The target is ribosomal protein L7Ae from Eubacterium.

Target sequence: MNSNISFLGIITKAGKVVSGDESVLDTIRSGKAKLVLVASDASDNTIKKYTDKCSYYKVDIKVVSTKEELGMLTGTSIRAVVAIVDENMANTLKSKIEKV

Starting antibody Fv (heavy chain H:, light chain L:, each numbered sequentially): VH: QVQLVQSGSELKKPGASVRISCKASGYTVTNYGINWVRQAPGQGLEWMGWIEELFDYQTYAQAFTGRFVFSLDTSVNTAYLQINSLEAGDTAVYYCAREKGFLTYGLEYWGQGTLVTVSS VL: QSALTQPPSASGSPGQSVTISCTGTSSDLGNKRRLSWYQQHPGSAPKLIIYEASKRPSGVPDRFSGSKSGNTASLTVSGLQAEDEADYYCSSFEDNLEYVFGGGTKLTVL

Modelled complex:
Amino acid sequence: MNSNISFLGIITKAGKVVSGDESVLDTIRSGKAKLVLVASDASDNTIKKYTDKCSYYKVDIKVVSTKEELGMLTGTSIRAVVAIVDENMANTLKSKIEKV
Amino acid sequence: QVQLVQSGSELKKPGASVRISCKASGYTVTNYGINWVRQAPGQGLEWMGWIEELFDYQTYAQAFTGRFVFSLDTSVNTAYLQINSLEAGDTAVYYCAREKGFLTYGLEYWGQGTLVTVSS
Amino acid sequence: QSALTQPPSASGSPGQSVTISCTGTSSDLGNKRRLSWYQQHPGSAPKLIIYEASKRPSGVPDRFSGSKSGNTASLTVSGLQAEDEADYYCSSFEDNLEYVFGGGTKLTVL
């Protein structure tokens, strides 16, 4: 797959991705999250939840991709939400997303 | 069943260029990164860098920025290492290698190596 | 320059055990999933014998074992055989997305 978020696979290899609902929330609240990705096919409740949390804590968020693709790029089967904890890699990924 | 088969040895003069091929079989070369590793005569292993087209990523170790170029040709399932402006210090065996799997750190699959000799 | 330090040589008699150390300078040796060991016979490509600090690929005998304690990885070769005479390298995949190799250890079977 060659998509606008494929660089997430490299971020996973660098150990800079946090996934899972509680882990991502903790990462947002602690200030470690530099970018949050929510799958476009996540439920409306999930998208709203993370959009509101990221707005409150001033964390960049993108609604992109699918649960299947986010899972694959982070070494799982299905994943609705992930956080990137490296600022430079988050900026690189945001740049690639925004070109589409 | 995964195999990496490299091109044959090369004898070159300083200032010339060489391109080493690494033909993959048993998988599609764009699905896994190819690492390049150098071993000078009587010396240890030295990681040169990595190219991964699936993730739109490549990098070179600091010592290998400039004269060393990684590329892929998907039509023949082959990775390449080009070395430009060859120097005597480039005399070495060059290996291509692939990781065991995604997020499984360890180079399980190796080419047989290509000896490049640079002599005037 | 490698950030992983190995003794330059090790030796043992047939049937004995030999342990080769690999000591890092970073907390990345705390992540055992990134640690690997390679065996290289003269004239041959390296062969992966240990990954994730202690796991063996298919076809590697169980007399090869790996462990990690703190900032040191160890490769133990038990029941030493003549064909174990080779160079051994540890390696780590680092947060900067690079592999680092140790300087290598020449294992001699006496």

All structures and binding effects here are model predictions, and experiments might show otherwise.

## Variant 1

H:Tyr57 rests against target Ile10, so what does removing its hydroxyl with H:p.Tyr57Phe do?

The prediction is about level, and the starting design remains the baseline. Phenylalanine meets target Phe7 and Ile10, suggesting that the ring suffices on this nonpolar patch.

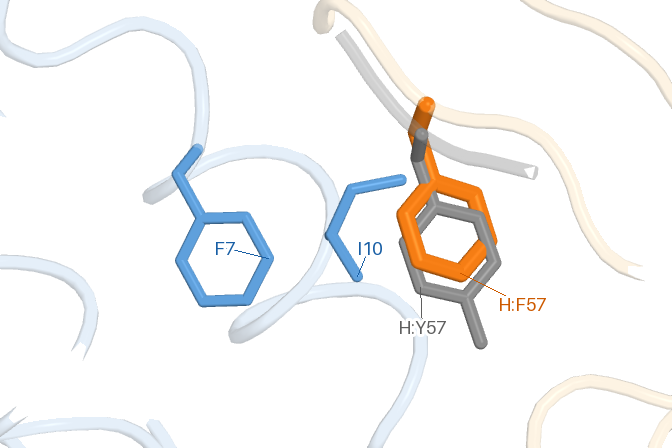
H:p.Tyr57Phe beside target Phe7 and Ile10, with the old side chain gray, the new one orange and target residues blue. Dashes in these pictures mark polar contacts in a single prediction; some don't hold up in repeat predictions, and the text doesn't count them.

## Variant 2

Can H:p.Leu103Ile improve on a leucine that contacts target Thr12, Lys13 and Thr74?

It comes out behind in the prediction. Isoleucine touches target Thr12 and Gly75 but leaves Lys13 and Thr74. Branching nearer the backbone probably fits less well, even though H:Tyr105 gains a hydrogen bond to the target's Thr12 backbone.

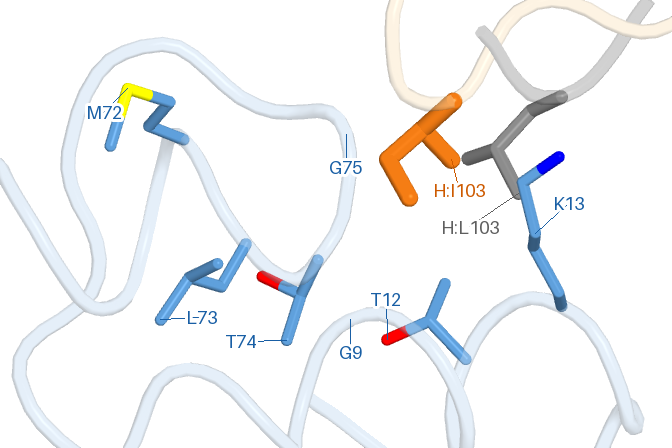
H:p.Leu103Ile with target Thr12, Lys13, Thr74 and Gly75.

## Variant 3

H:Phe55 lies against target Ser6, Gly9 and Ile10, while H:Glu52 and H:Thr104 have no lasting contact. What follows from H:p.Glu52Leu, H:p.Phe55Leu and H:p.Thr104Val?

This combination comes out ahead in the prediction and becomes the baseline. H:Leu55 covers the same stretch of helix, H:Leu52 grazes target Lys13, and H:Val104 still lacks a steady partner. L:Leu97 also reaches target Ile10. A less polar surface may suit this helix, but no mutation can be credited alone.

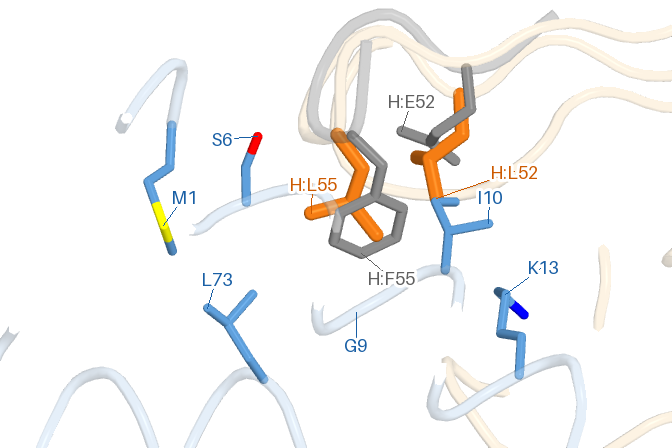
H:p.Phe55Leu and H:p.Glu52Leu with target Ser6, Gly9, Ile10 and Lys13.

## Variant 4

H:Glu53 and H:Leu54 brush target Asn2, and H:Leu103 contacts target Thr12 and Lys13. How do H:p.Glu53Asp, H:p.Leu54Ile and H:p.Leu103Lys fare?

They fall far behind in the prediction. The binder shifts, with H:Asp53 and H:Ile54 out of steady contact and H:Lys103 against target Thr12, Thr74 and Gly75. H:Phe102 gains target Thr12, but H:Leu55 loses target Ser6, and L:Arg34 loses its hydrogen bond to the target's Lys13 backbone. Added positive charge near that lysine may contribute.

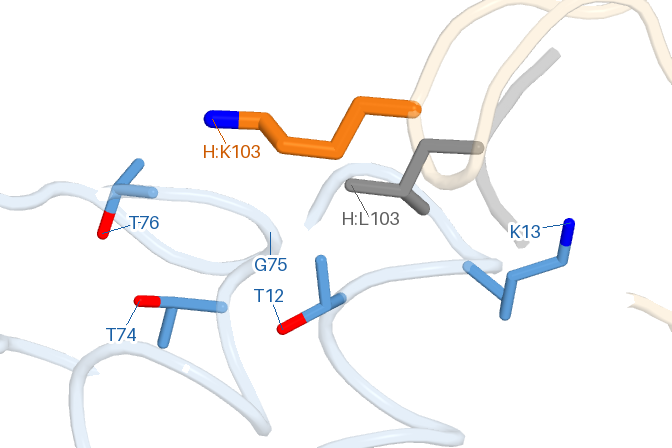
H:p.Leu103Lys with target Thr12, Lys13, Thr74 and Gly75.

## Variant 5

H:Leu54 skims target Asn2, L:Phe93 meets target Lys13, and L:Leu97 covers target Ile10, Lys13 and Ala14. What happens with H:p.Leu54Ile, L:p.Phe93Leu and L:p.Leu97Pro?

The prediction puts this variant far behind. It has no reliable placement on the target, so contacts cannot explain the result. Losing a ring and constraining the loop with proline could both disturb the light chain's fit.

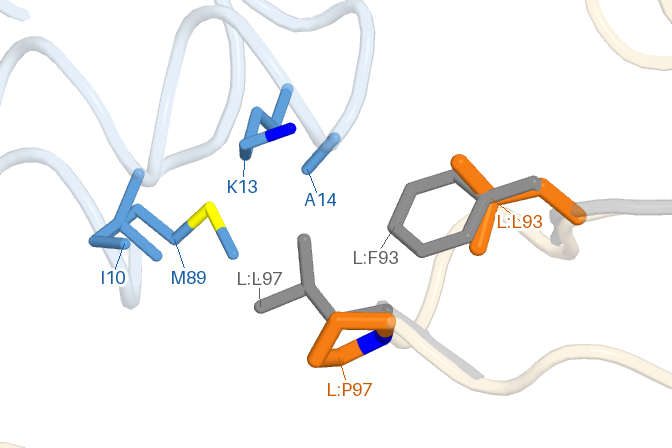
L:p.Leu97Pro and L:p.Phe93Leu laid onto the baseline's pose, with target Ile10, Lys13 and Ala14.

## Variant 6

H:Leu55 contacts target Ser6, Gly9 and Ile10, and H:Phe102 contacts target Gly9, Lys13 and Leu73. H:Tyr105 lies against target Lys13 and hydrogen-bonds to its backbone. Where do H:p.Leu55Phe, H:p.Phe102Met and H:p.Tyr105Phe lead?

The variant ends up behind in the prediction. H:Phe55 adds target Leu73, but H:Met102 retains only its backbone hydrogen bond to target Lys13, and H:Phe105 touches that lysine without a hydrogen bond. Losing the H:Phe102 ring is a plausible cost, though it is not tested alone.

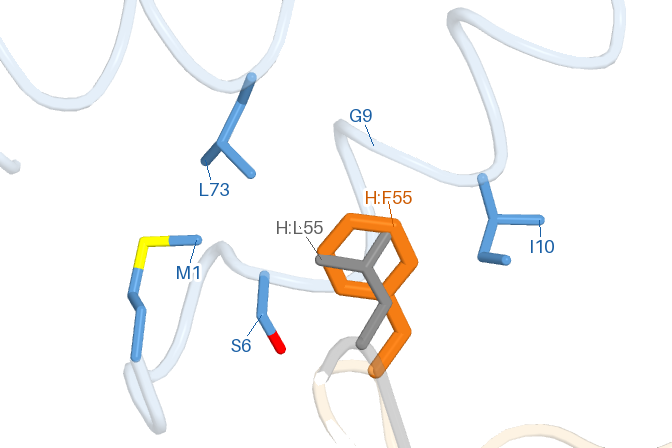
H:p.Leu55Phe with target Ser6, Gly9, Ile10 and Leu73.

## Variant 7

H:Tyr57 touches target Ile10, L:Arg34 hydrogen-bonds to the target's Lys13 backbone, and L:Ala53 has no regular partner. What do H:p.Tyr57Phe, L:p.Arg34Trp and L:p.Ala53Leu bring?

Together they come out far behind in the prediction. H:Phe57 keeps its contact and L:Leu53 finds none. L:Trp34 rests on target Ala14 without the hydrogen bond, and L:Phe93 loses target Lys13. Since the heavy-chain mutation is about neutral in variant 1, the light-chain pair is the likelier cause.

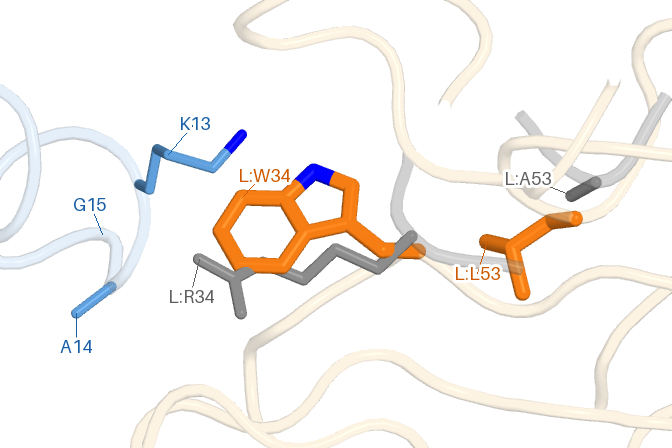
L:p.Arg34Trp and L:p.Ala53Leu with target Lys13, Ala14 and Gly15.

## Variant 8

L:Asp95 forms a salt bridge with target Lys16. What is the effect of L:p.Asp95Ser?

Serine comes out ahead in the prediction and joins the baseline. It only grazes target Ala14, so new contacts do not explain the gain. Perhaps the salt bridge fails to repay the cost of drawing charged groups away from water.

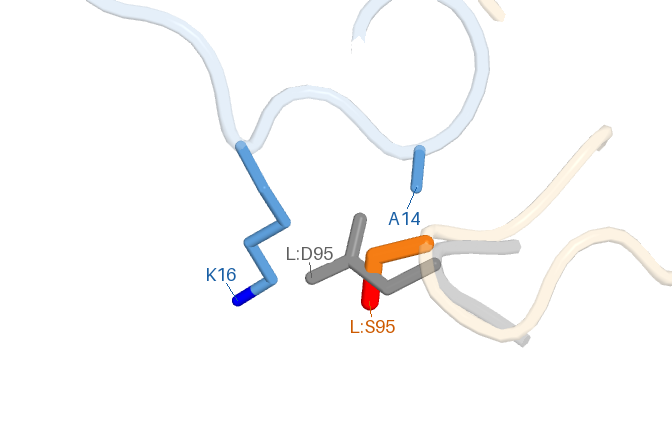
L:p.Asp95Ser with target Ala14 and Lys16.

## Variant 9

With L:Ser95 just brushing target Ala14, how does L:p.Ser95Ile compare?

In the prediction it lands far behind. Isoleucine makes the same faint contact, while L:Leu97 loses target Ile10. The bulky, branched side chain probably disturbs the loop and offers little in return.

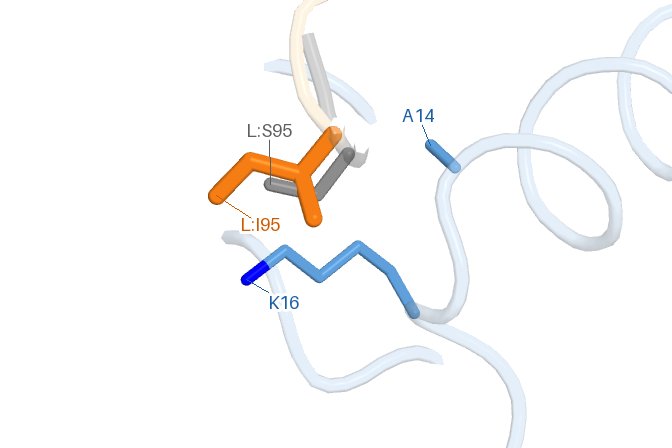
L:p.Ser95Ile with target Ala14 and Lys16.

## Variant 10

H:Phe102, L:Phe93 and L:Leu97 all contact target Lys13. The first also meets target Gly9, and the last target Ile10 and Ala14. What comes of H:p.Phe102Glu, L:p.Phe93Trp and L:p.Leu97Phe?

This set finishes far behind in the prediction, with no dependable binding arrangement from which to read contacts. Replacing a ring with a charge may remove useful packing, and the larger light-chain residues may crowd the site.

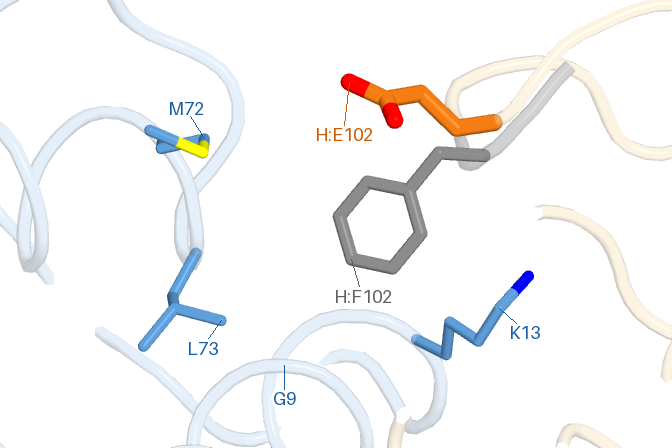
H:p.Phe102Glu laid onto the baseline's pose, with target Gly9, Lys13, Met72 and Leu73.

## Variant 11

L:Arg34 donates a hydrogen bond to the target's Lys13 backbone. What does L:p.Arg34Met change?

Methionine comes out far behind in the prediction. It only skims target Lys13, Ala14 and Gly15. Like tryptophan in variant 7, it does not reproduce the hydrogen bond, suggesting that arginine's charged donor group suits the carbonyl exposed at this helix end.

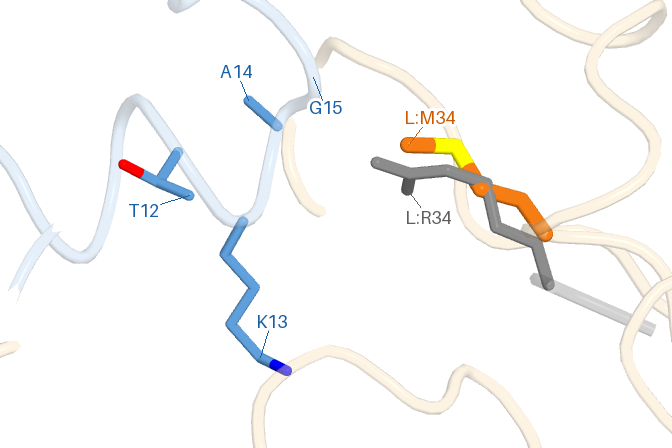
L:p.Arg34Met with target Lys13, Ala14 and Gly15.

## Variant 12

Target Lys13 is brushed by H:Leu52 and flanked by L:Phe93 and H:Tyr105, which also hydrogen-bonds to its backbone. How do H:p.Leu52Ala, H:p.Tyr105Trp and L:p.Phe93Asn perform?

The prediction leaves them far behind. The binder's placement is too uncertain to give contacts. Enlarging one ring and removing another may spoil the enclosure around the lysine.

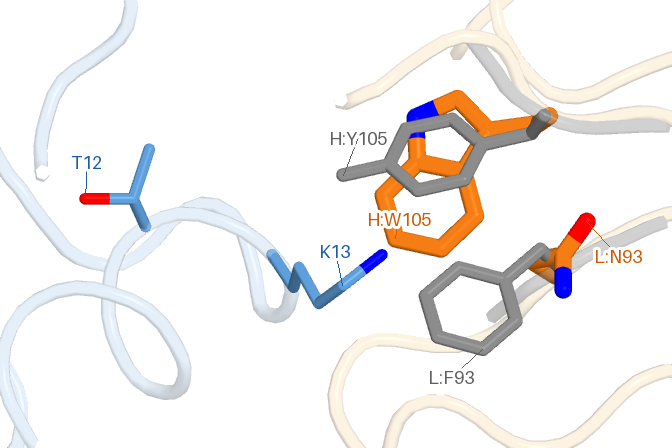
H:p.Tyr105Trp and L:p.Phe93Asn laid onto the baseline's pose, with target Thr12 and Lys13.

## Variant 13

H:Leu54 rests on target Met1, with a hydrogen bond between their backbones. H:Tyr105 touches and hydrogen-bonds to target Lys13, and L:Leu97 covers target Ile10, Lys13 and Ala14. What about H:p.Leu54Arg, H:p.Tyr105Phe and L:p.Leu97Val?

The variant moves ahead in the prediction, and all three mutations enter the baseline. H:Arg54 only brushes target Met1 and Asn2, H:Phe105 keeps its packing without the hydrogen bond, and L:Val97 preserves leucine's contacts. The H:Leu55 backbone gains a hydrogen bond to target Ser6. The loops may sit better against the helix, though the individual contributions are unresolved.

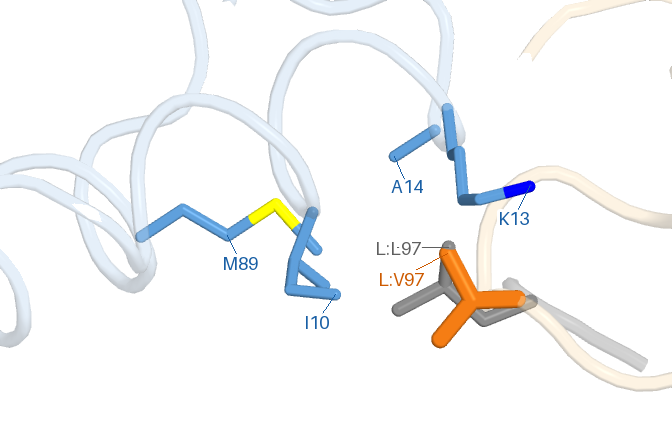
L:p.Leu97Val with target Ile10, Lys13, Ala14 and Met89.

## Variant 14

H:Arg54 grazes target Met1 and Asn2, H:Tyr57 contacts target Phe7 and Ile10, and H:Leu103 meets target Thr12 and Lys13. What results from H:p.Arg54Tyr, H:p.Tyr57Trp and H:p.Leu103Phe?

These come out far behind in the prediction. H:Tyr54 lies on target Met1, H:Trp57 keeps the same partners, and H:Phe103 adds target Leu73 and Gly75. However, H:Leu55 loses its hydrogen bond, H:Phe102 its packing against target Lys13, and L:Val97 its contact with target Ile10. Extra bulk seems to loosen the central fit.

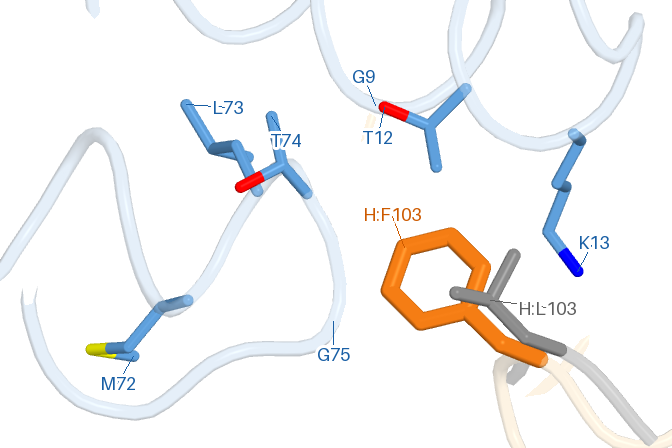
H:p.Leu103Phe with target Thr12, Lys13, Leu73 and Gly75.

## Variant 15

H:Trp50 contacts target Ile10 and Lys13, H:Glu99 forms a salt bridge with that lysine, and H:Leu103 touches it and target Thr12. How does the design respond to H:p.Trp50Phe, H:p.Glu99Asn and H:p.Leu103His?

It drops far behind in the prediction, and no trustworthy pose emerges to show why. Removing the lysine's charge partner is one possible cause, but its nonpolar neighbors change too.

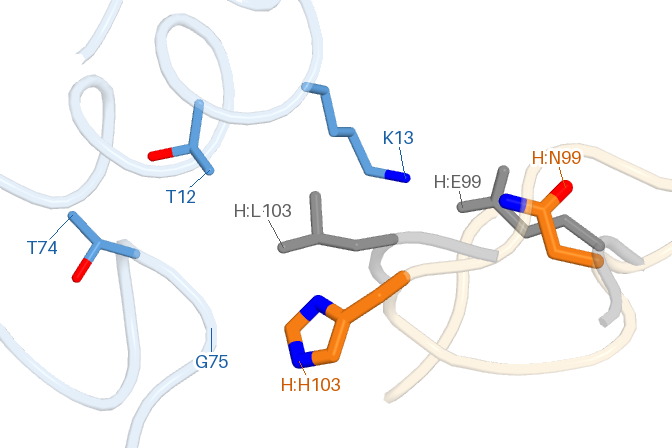
H:p.Leu103His and H:p.Glu99Asn laid onto the baseline's pose, with target Thr12, Lys13, Thr74 and Gly75.

## Variant 16

H:Leu55 covers target Ser6, Gly9 and Ile10, with a backbone hydrogen bond to the serine. H:Gly101 skims target Lys13, and L:Ser95 brushes target Ala14, Lys16 and Met89. What do H:p.Leu55Val, H:p.Gly101Thr and L:p.Ser95Arg do?

They place the design far behind in the prediction. H:Val55 loses target Gly9 and the hydrogen bond, H:Thr101 has no lasting contact, and L:Val97 loses target Lys13. L:Arg95 hydrogen-bonds to the target's Gly15 backbone, which apparently cannot offset the poorer fit along the helix.

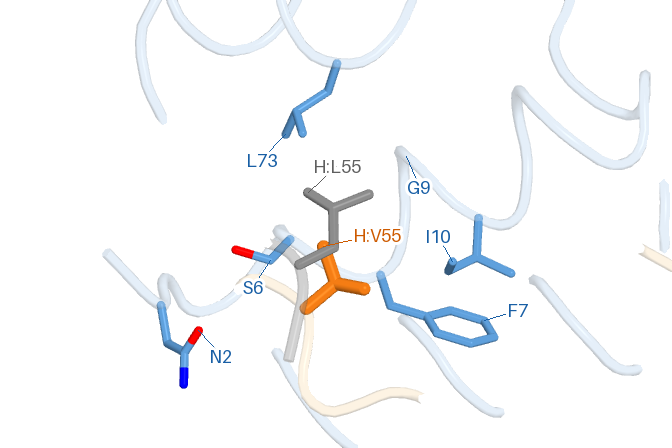
H:p.Leu55Val with target Ser6, Gly9 and Ile10.

## What the target favors

The best design is variant 13, which also carries the mutations of variants 3 and 8 and comes out far ahead of the start in the prediction.

Final sequence: VH: QVQLVQSGSELKKPGASVRISCKASGYTVTNYGINWVRQAPGQGLEWMGWILERLDYQTYAQAFTGRFVFSLDTSVNTAYLQINSLEAGDTAVYYCAREKGFLVFGLEYWGQGTLVTVSS VL: QSALTQPPSASGSPGQSVTISCTGTSSDLGNKRRLSWYQQHPGSAPKLIIYEASKRPSGVPDRFSGSKSGNTASLTVSGLQAEDEADYYCSSFESNVEYVFGGGTKLTVL

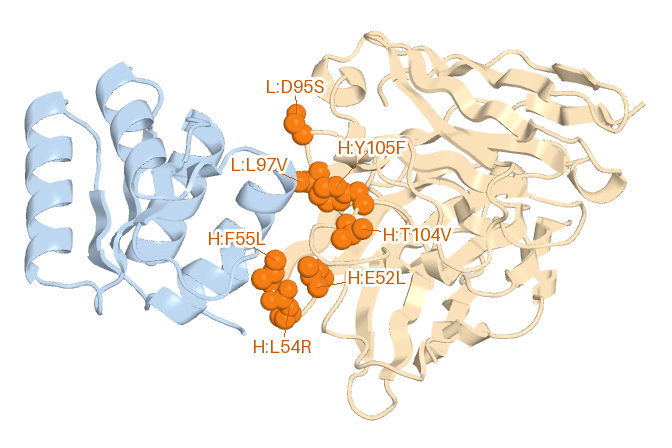
The whole final complex, with the target pale blue, the binder pale orange and side chains that differ from the start as orange spheres.

The predictions favor a binder that encloses target Lys13. H:Glu99 supplies the opposite charge, the H:Phe102 backbone hydrogen-bonds to the lysine, and L:Arg34 bonds to the lysine's backbone. Around it sit the rings of H:Trp50, H:Phe102, H:Phe105 and L:Phe93, with the aliphatic H:Leu103 and L:Val97. Single mutations support arginine at L:34 and leucine at H:103, while the other preferences rest on contacts and combined changes.

Along the same helix, the favored design places leucine at H:55 over target Ser6, Gly9 and Ile10, and a tyrosine-sized ring at H:57 beside target Phe7 and Ile10. At L:95, small, neutral serine is preferred even to an aspartate that forms a salt bridge.

The predictions argue against bulk at L:95, nonpolar replacements for L:Arg34, and large changes in size or charge around target Lys13. They favor keeping the fit along this helix over adding contacts at its edges.